# Fitting a nanobody to a basic face of a ribonuclease P protein

A surface crowded with arginine and lysine is awkward to bind, because any charge that is covered loses water and needs a partner in return. This site, on the ribonuclease P protein component from Chloroflexota, combines that problem with a patch of nonpolar side chains. Its helical part presents K15, F18 and R22, its strands carry V34, R36, I50, L85 and I87, and its loops add K53, R54 and R89.

Target sequence: MSIQRIGREQRLRLKSDFENLRDQGKSRSNTFLVVRTVPNGLKHSRYGFIVSKRTSPLAVNRNRIKRILRDVISRIPLREERDILFIARKSALNATHAELLNATWHLCNKLELLHADGRETTTSKLR

Starting nanobody sequence: QVQLVESGGGLVQAGGSLRLSCAASRRASSFFSMAWFRQAPGKEREFVAKISIMADETTYGDSVKGRFTISRDKGKNTVYLQMDSLKPEDTAVYYCAADSKYSDSTSESAFDYWGQGTQVTVSS

Here is the predicted structure of the unmutated complex.
Amino acid sequence: MSIQRIGREQRLRLKSDFENLRDQGKSRSNTFLVVRTVPNGLKHSRYGFIVSKRTSPLAVNRNRIKRILRDVISRIPLREERDILFIARKSALNATHAELLNATWHLCNKLELLHADGRETTTSKLR
Amino acid sequence: QVQLVESGGGLVQAGGSLRLSCAASRRASSFFSMAWFRQAPGKEREFVAKISIMADETTYGDSVKGRFTISRDKGKNTVYLQMDSLKPEDTAVYYCAADSKYSDSTSESAFDYWGQGTQVTVSS
Repeated sequence: MSIQRIGREQRLRLKSDFENLRDQGKSRSNTFLVVRTVPNGLKHSRYGFIVSKRTSPLAVNRNRIKRILRDVISRIPLREERDILFIARKSALNATHAELLNATWHLCNKLELLHADGRETTTSKLR
Repeated sequence: QVQLVESGGGLVQAGGSLRLSCAASRRASSFFSMAWFRQAPGKEREFVAKISIMADETTYGDSVKGRFTISRDKGKNTVYLQMDSLKPEDTAVYYCAADSKYSDSTSESAFDYWGQGTQVTVSS
């Protein structure tokens, strides 16, 4: 049994990780958010969340939307081996959890980020 | 310190084409988007085009849509403005701009970094 490292290993943290996403990644976006992704050469996916001060100047609001997005992501059957960046747009501040879940799901699907088995199973569950 | 340097400006006849380039003086790993603005004598600075690097989206001012194309080199901090079907009213100093914080805005205030500009003159 391998020792699983606590959450920080699954977060994008290094400057070079963001440079690689910017330089080599591809994106889809809608009214609420941008999803950008690149293959990472690892066995696991890593996740990053950006809410700009220009989207909201108050840290409490930025942290609230980050928490909502993390919960949303936990409900989506994302594949492994990808670095995935989620960037909140201004309209995300007023979106419901359901709106963000639906919006994020559709973008991840367009980017082929859904696990094949989970895609079929999760679509049935989300009905 | 990041410096933006424009090049490719010059004199061109109406109907012609010109390609502007903007390069950052060092790696601009924090830029979310880059943009072109222009200012004709006696007029306010006008938004021309923006490329959102992180969203893979482009936005154009109404006066240039369909004639101008913004693009970038992947892996480089260089953005280009291809200007086709040029008109005398396109005559202006063209400025490169970049932001270090994500924004959907095309307002001047959304951009933290600015070049010194390159002159484009379109003769009839």

Nothing here was measured: all structures and outcomes are computational predictions. Residues are numbered sequentially along each chain, without an antibody numbering scheme, and all mutations are in the nanobody.

In the starting model, CDR1 lay near the target's helix, CDR2 covered its strands, and CDR3 reached target R54 and R89. Each trial was built on the running best and compared with it.

## Trial 1: A28L

A28L was expected to reduce affinity sharply. In CDR1, A28 had only grazed target R22, yet with leucine the complex could not be modelled reliably. The loop may lack room for a larger side chain, but the contacts did not establish that. The mutation was dropped.

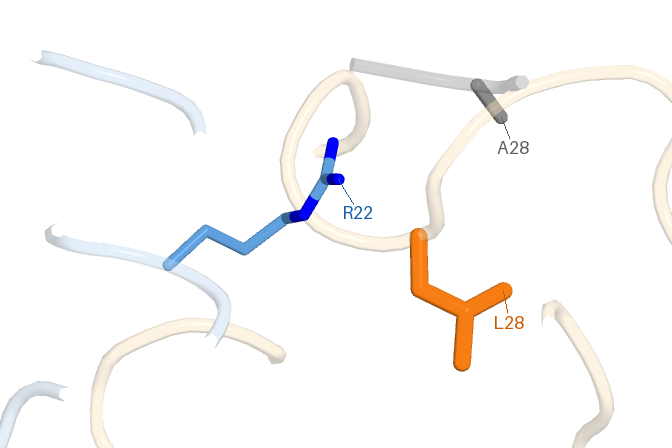
A28L near target R22, with the variant laid onto the earlier pose; the old side chain is gray, the new one orange and target residues blue. Here and below, any dashes link polar atoms that lie close in one sampled model; the description keeps to bonds found in a majority of the models.

## Trial 2: A110E

Predicted affinity was essentially unchanged by A110E. This CDR3 position kept its backbone hydrogen bond to target R54 and added a salt bridge to it, while nanobody Y102 picked up packing on target V34. An exposed ion pair may barely repay the cost of desolvating and ordering a flexible glutamate. The starting design remained the running best.

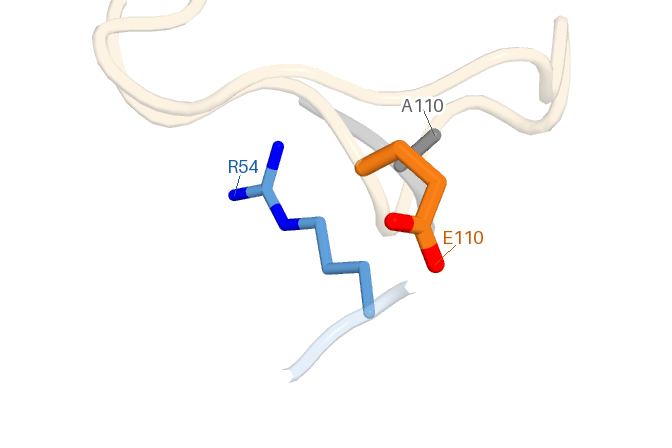
A110E beside target R54.

## Trial 3: R27E/A55L/D99Y/S103I

A large loss of affinity was expected from R27E/A55L/D99Y/S103I, and the set was discarded. Originally, R27 in CDR1 paired with target D23 while lying close to the like-charged R22, and A55 in CDR2 packed on target V34. In CDR3, S103 rested on target R54 and D99 brushed it. The variant had no dependable pose, so the charge reversal could not be separated from the added bulk.

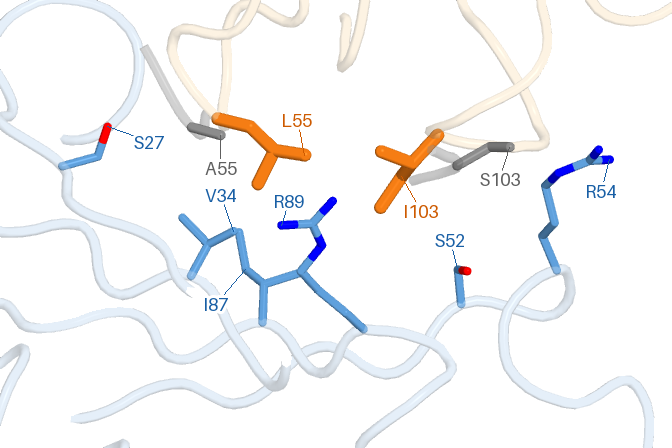
A55L and S103I with target S27, V34, S52, R54, I87 and R89.

## Trial 4: R27P/A55V/S103D/S109G

R27P/A55V/S103D/S109G was also expected to reduce affinity greatly, and was not kept. It removed the arginine paired with target D23, enlarged the alanine against target V34, and replaced CDR3 serines near target R54. Proline restricts a backbone and glycine loosens it, so loop shape may have suffered, but no trustworthy pose emerged to show this.

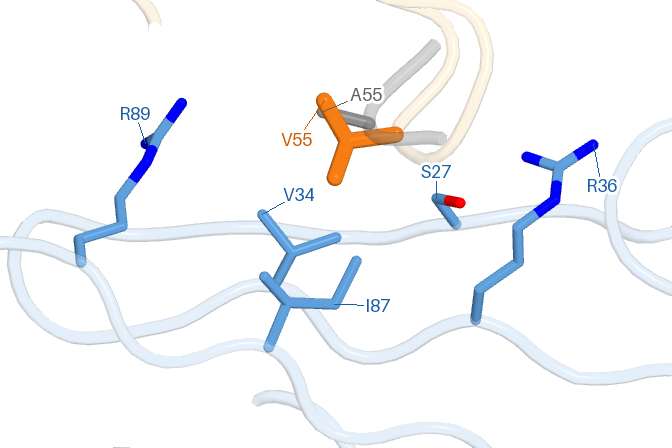
A55V, laid onto the earlier pose, with target S27, V34, R36, I87 and R89.

## Trial 5: Y102F

Y102F was expected to enhance affinity and became the running best. The CDR3 tyrosine had packed on target I87 and hydrogen-bonded to R89. Phenylalanine gave up that bond but packed on target V34, I87 and R89, keeping the backbone hydrogen bond to S52. Losing the hydroxyl probably let the ring settle among these nonpolar groups, which include the arginine's aliphatic stem. Nanobody F31 also gained a backbone hydrogen bond to target R22.

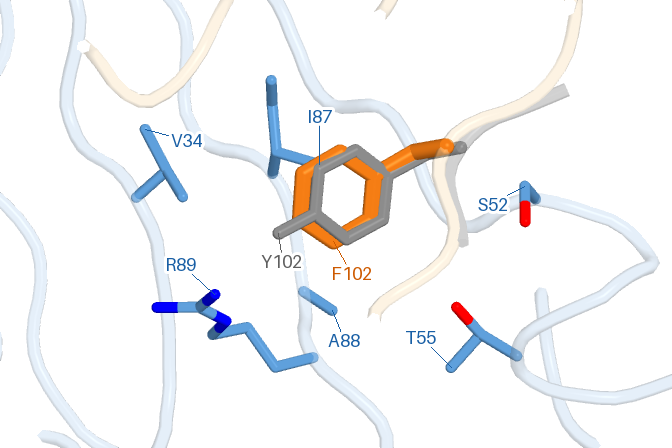
Y102F among target V34, S52, T55, I87, A88 and R89.

## Trial 6: F32Y/I53M/A55G/E57D

With F32Y/I53M/A55G/E57D, predicted affinity fell steeply, so Y102F alone went forward. Nanobody F32, I53 and A55 had packed on target I50, R22 and V34 respectively, while E57 had bonded to target S29 and R89. Although each substitution looked conservative, together they altered polarity, shape and reach across the interface. The pose became too uncertain to single out a cause.

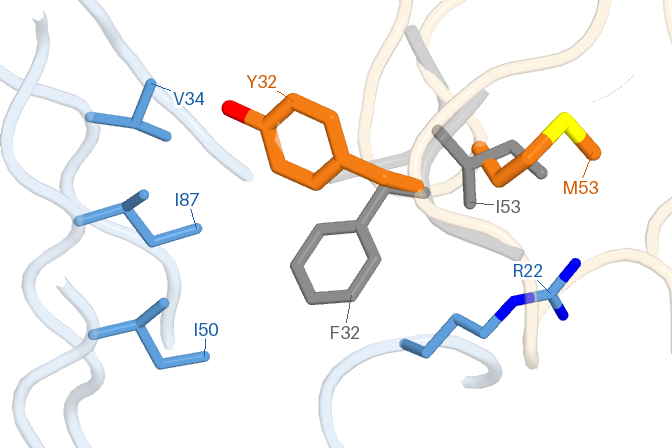
F32Y and I53M, laid onto the earlier pose, with target R22, V34, I50 and I87.

## Trial 7: M54F

M54F was expected to leave affinity about where it was. The CDR2 methionine packed on target R22, R36 and I87. Phenylalanine did likewise and reached L85, but lost a backbone hydrogen bond to R36. The pocket seemed to accept either large hydrophobic side chain, and methionine stayed.

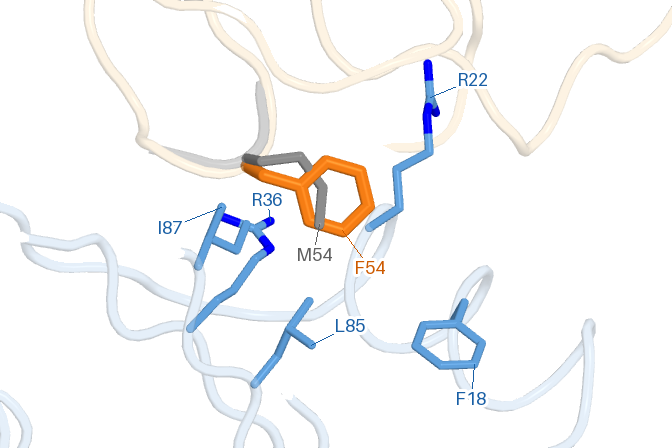
M54F with target F18, R22, R36, L85 and I87.

## Trial 8: D99A

On its own, D99A was expected to reduce affinity severely. Both aspartate and alanine made only glancing contact with target R54, so direct contacts did not explain the loss. The carboxylate may support the conformation of CDR3 or attract the basic target from a distance. D99 was retained.

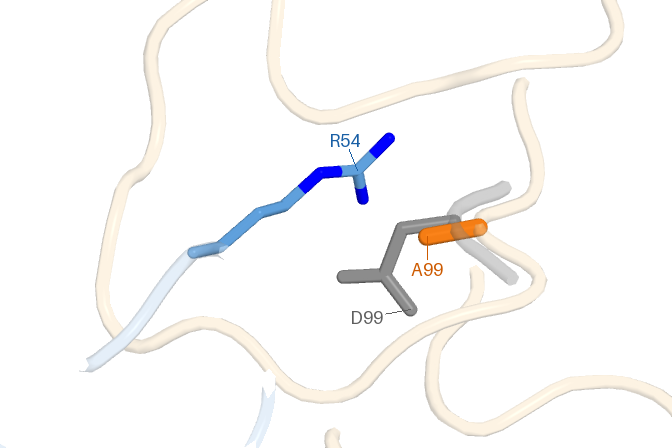
D99A near target R54.

## Trial 9: A110D

An enhancement of affinity was expected from A110D, which joined Y102F in the running best. Aspartate kept the backbone hydrogen bond to target R54 and added both a salt bridge and packing against it. Nanobody D104 also gained a hydrogen bond to the backbone of target K90. Since glutamate had formed a salt bridge here without benefit, albeit before Y102F, the shorter side chain's closer fit may have mattered more than charge alone.

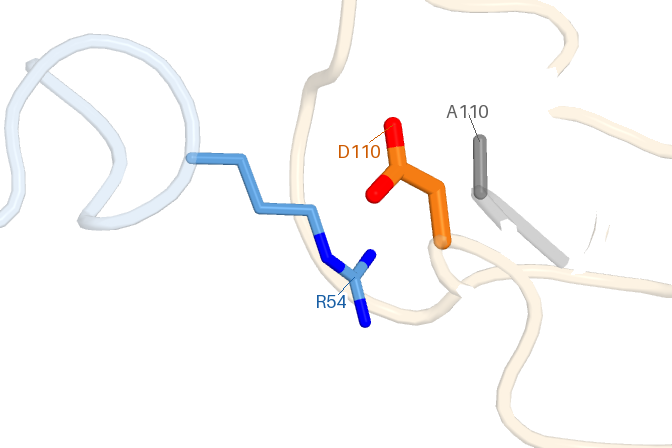
A110D beside target R54.

## Trial 10: S30I/I53L

The pair S30I/I53L was expected to enhance affinity, and both mutations were carried forward. In CDR1, S30 had made no lasting contact, whereas isoleucine packed on target K15 and F18. In CDR2, L53 still packed on target R22 but lacked the isoleucine's backbone hydrogen bond to R36. Elsewhere, nanobody S29 left target E19 and M54 reached target L85. New hydrophobic contact with the helix is a plausible explanation, though neither mutation was tested alone.

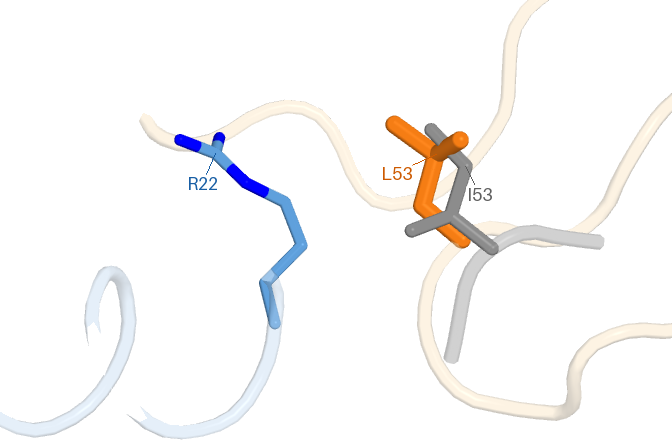
I53L beside target R22.

## Trial 11: A28T/I30L/M54F/D99A

A28T/I30L/M54F/D99A was expected to reduce affinity substantially and was set aside. T28 remained peripheral, L30 packed on target F18 and E19 instead of K15 and F18, and F54 added contact with F18. D99 had by now formed a salt bridge with target R54, which alanine abolished. Its earlier result makes D99A the leading suspect, although the CDR1 changes may have contributed.

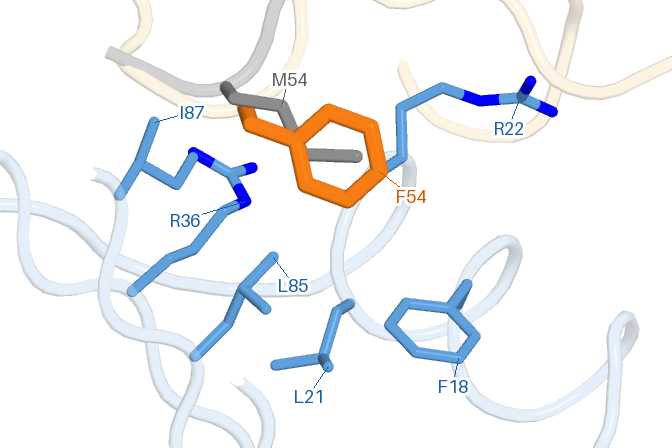
M54F with target F18, L21, R22, R36, L85 and I87.

## Trial 12: I30V/S103A

Predicted affinity dropped markedly with I30V/S103A, leaving the running best unchanged. V30 still packed on target K15 and F18, and A103 on target R54. However, nanobody F102 lost its packing on target V34, and D112 its salt bridge to R54. These small truncations may have shifted CDR3, but their effects could not be separated.

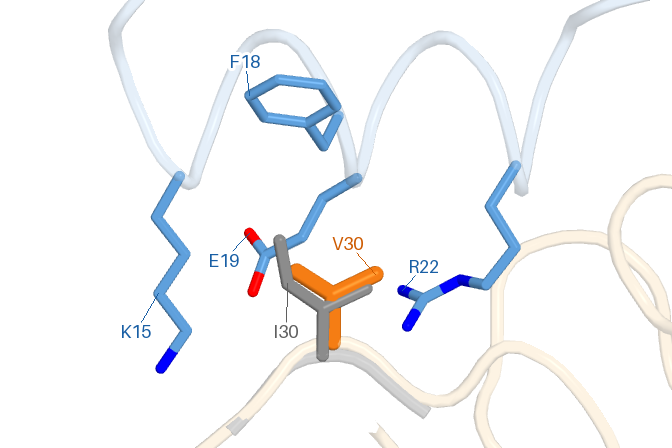
I30V with target K15, F18, E19 and R22.

## Trial 13: F31D

No appreciable change in affinity was expected from F31D, and it was not adopted. Either residue at this CDR1 position only skimmed target R22, and the aspartate formed no salt bridge. Nanobody N77 lost a hydrogen bond to R22, while R72 moved away from that like charge. Simply placing an acid near an arginine appeared to gain nothing.

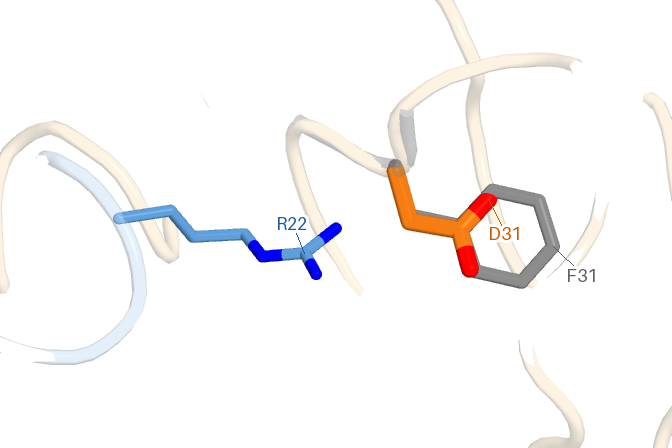
F31D near target R22.

## Trial 14: F102L

F102L was expected to reduce affinity heavily, so phenylalanine stayed. Leucine lost the packing on target V34, I87 and R89 and the backbone hydrogen bond to S52. Neighbouring S103 also came away from target R54. Taken with Y102F, this suggests that hydrophobicity alone was insufficient and that a broad, flat ring was needed to seat CDR3.

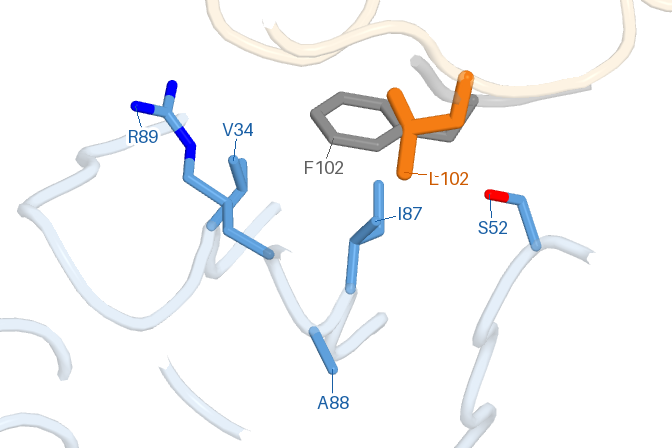
F102L with target V34, S52, I87, A88 and R89.

## Trial 15: S29R/D56N/K101T/D104E

For S29R/D56N/K101T/D104E, the expected reduction in affinity was large, and none was kept. Nanobody R29 brought positive charge to the fringe of target K15 and R22. In CDR2, N56 lost the aspartate's salt bridge to target R36 and its hydrogen bond to S27. In CDR3, T101 removed a like charge near target R54 but also the packing there, while E104 preserved the salt bridge to target R89. Leaving R36 without its partner was plausibly costly, though that change was not isolated.

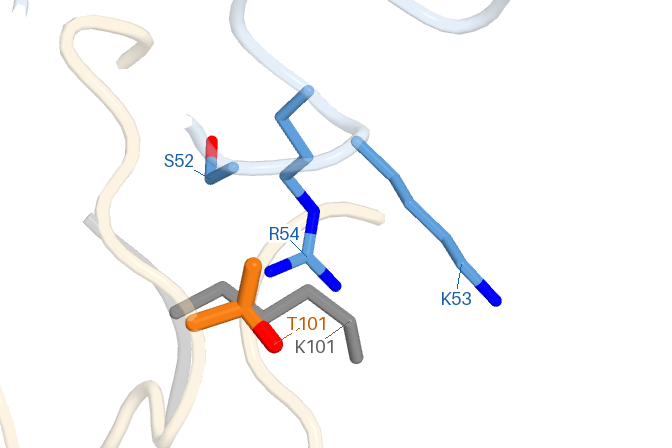
K101T with target S52, K53 and R54.

## Trial 16: F31L/S33A/M54F/K101E

Together, F31L/S33A/M54F/K101E were expected to enhance affinity, and they entered the running best. L31 stayed marginal to target R22, and position 33 made no stable target contact before or after. F54 extended its packing to target F18 while losing a backbone hydrogen bond to S27. K101 had held a positive charge against target R54; glutamate kept the packing, removed the repulsion and hydrogen-bonded to the backbone of target K53. That reversal is an attractive explanation, since M54F alone had been neutral, but the gain belongs to the whole set.

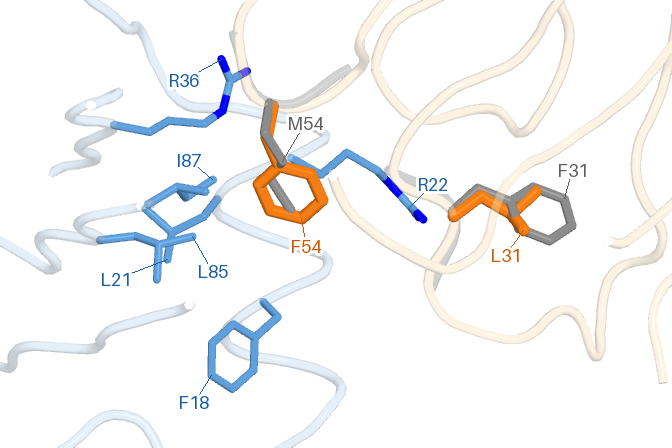
M54F and F31L with target F18, L21, R22, R36, L85 and I87.

## Trial 17: D112T

D112T was expected to make little difference to affinity and was not taken up. Threonine lost this CDR3 position's salt bridge to target R54, and nanobody E101 lost its bond to the K53 backbone. Meanwhile, nanobody D110 regained a salt bridge to R54 that had lapsed in the running best. The neighbouring acids could apparently cover for one another.

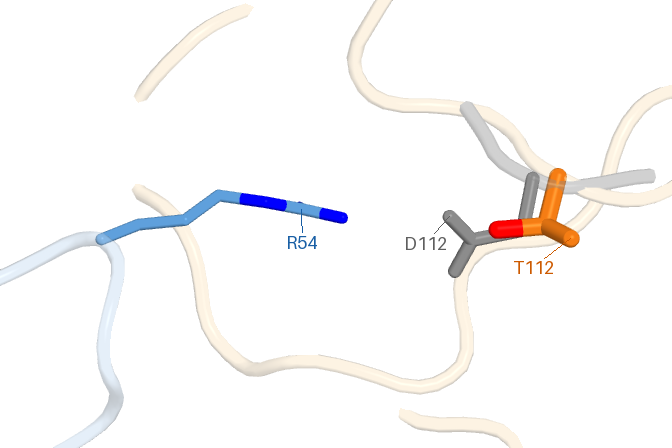
D112T near target R54.

## The resulting design

The overall best came from trial 16 and carried S30I/F31L/S33A/I53L/M54F/K101E/Y102F/A110D. It had a confidently modelled interface and was expected to enhance affinity greatly over the start.

Final nanobody sequence: QVQLVESGGGLVQAGGSLRLSCAASRRASILFAMAWFRQAPGKEREFVAKISLFADETTYGDSVKGRFTISRDKGKNTVYLQMDSLKPEDTAVYYCAADSEFSDSTSESDFDYWGQGTQVTVSS

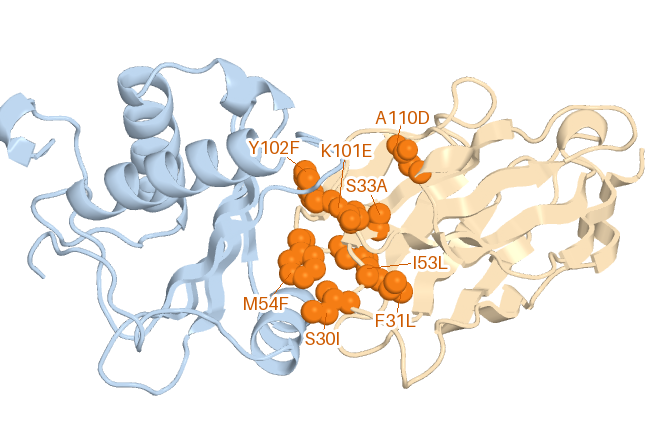
The final complex, with the target pale blue, the nanobody pale orange and side chains that differ from the start as orange spheres.

## What this target wants from a binder

The predictions favor a hydrophobic centre bordered by well-placed acids. Nanobody position 102 preferred phenylalanine against target V34 and I87, while position 54 accepted methionine or phenylalanine among target R22, R36, L85 and I87. The favored design also placed I30 on target K15 and F18, F32 on I50, L53 on R22 and a small A55 on V34, although these choices were not tested individually.

Around that centre, the models favor pairing nanobody D56 with target R36, and E57 and D104 with target R89. Target R54 was best served by an acidic CDR3: D99 appeared indispensable, aspartate outperformed glutamate at 110, E101 belonged to a favorable set, and D112 was replaceable.

The predictions argue most clearly against leucine at 28 or 102 and against removing the acid at 99. More tentatively, they discourage adding positive charge, neutralizing D56, or altering positions 55 and 103, which were changed only in unfavorable combinations. An extra acid or salt bridge did not guarantee a predicted gain; its fit against the target appeared to matter as well.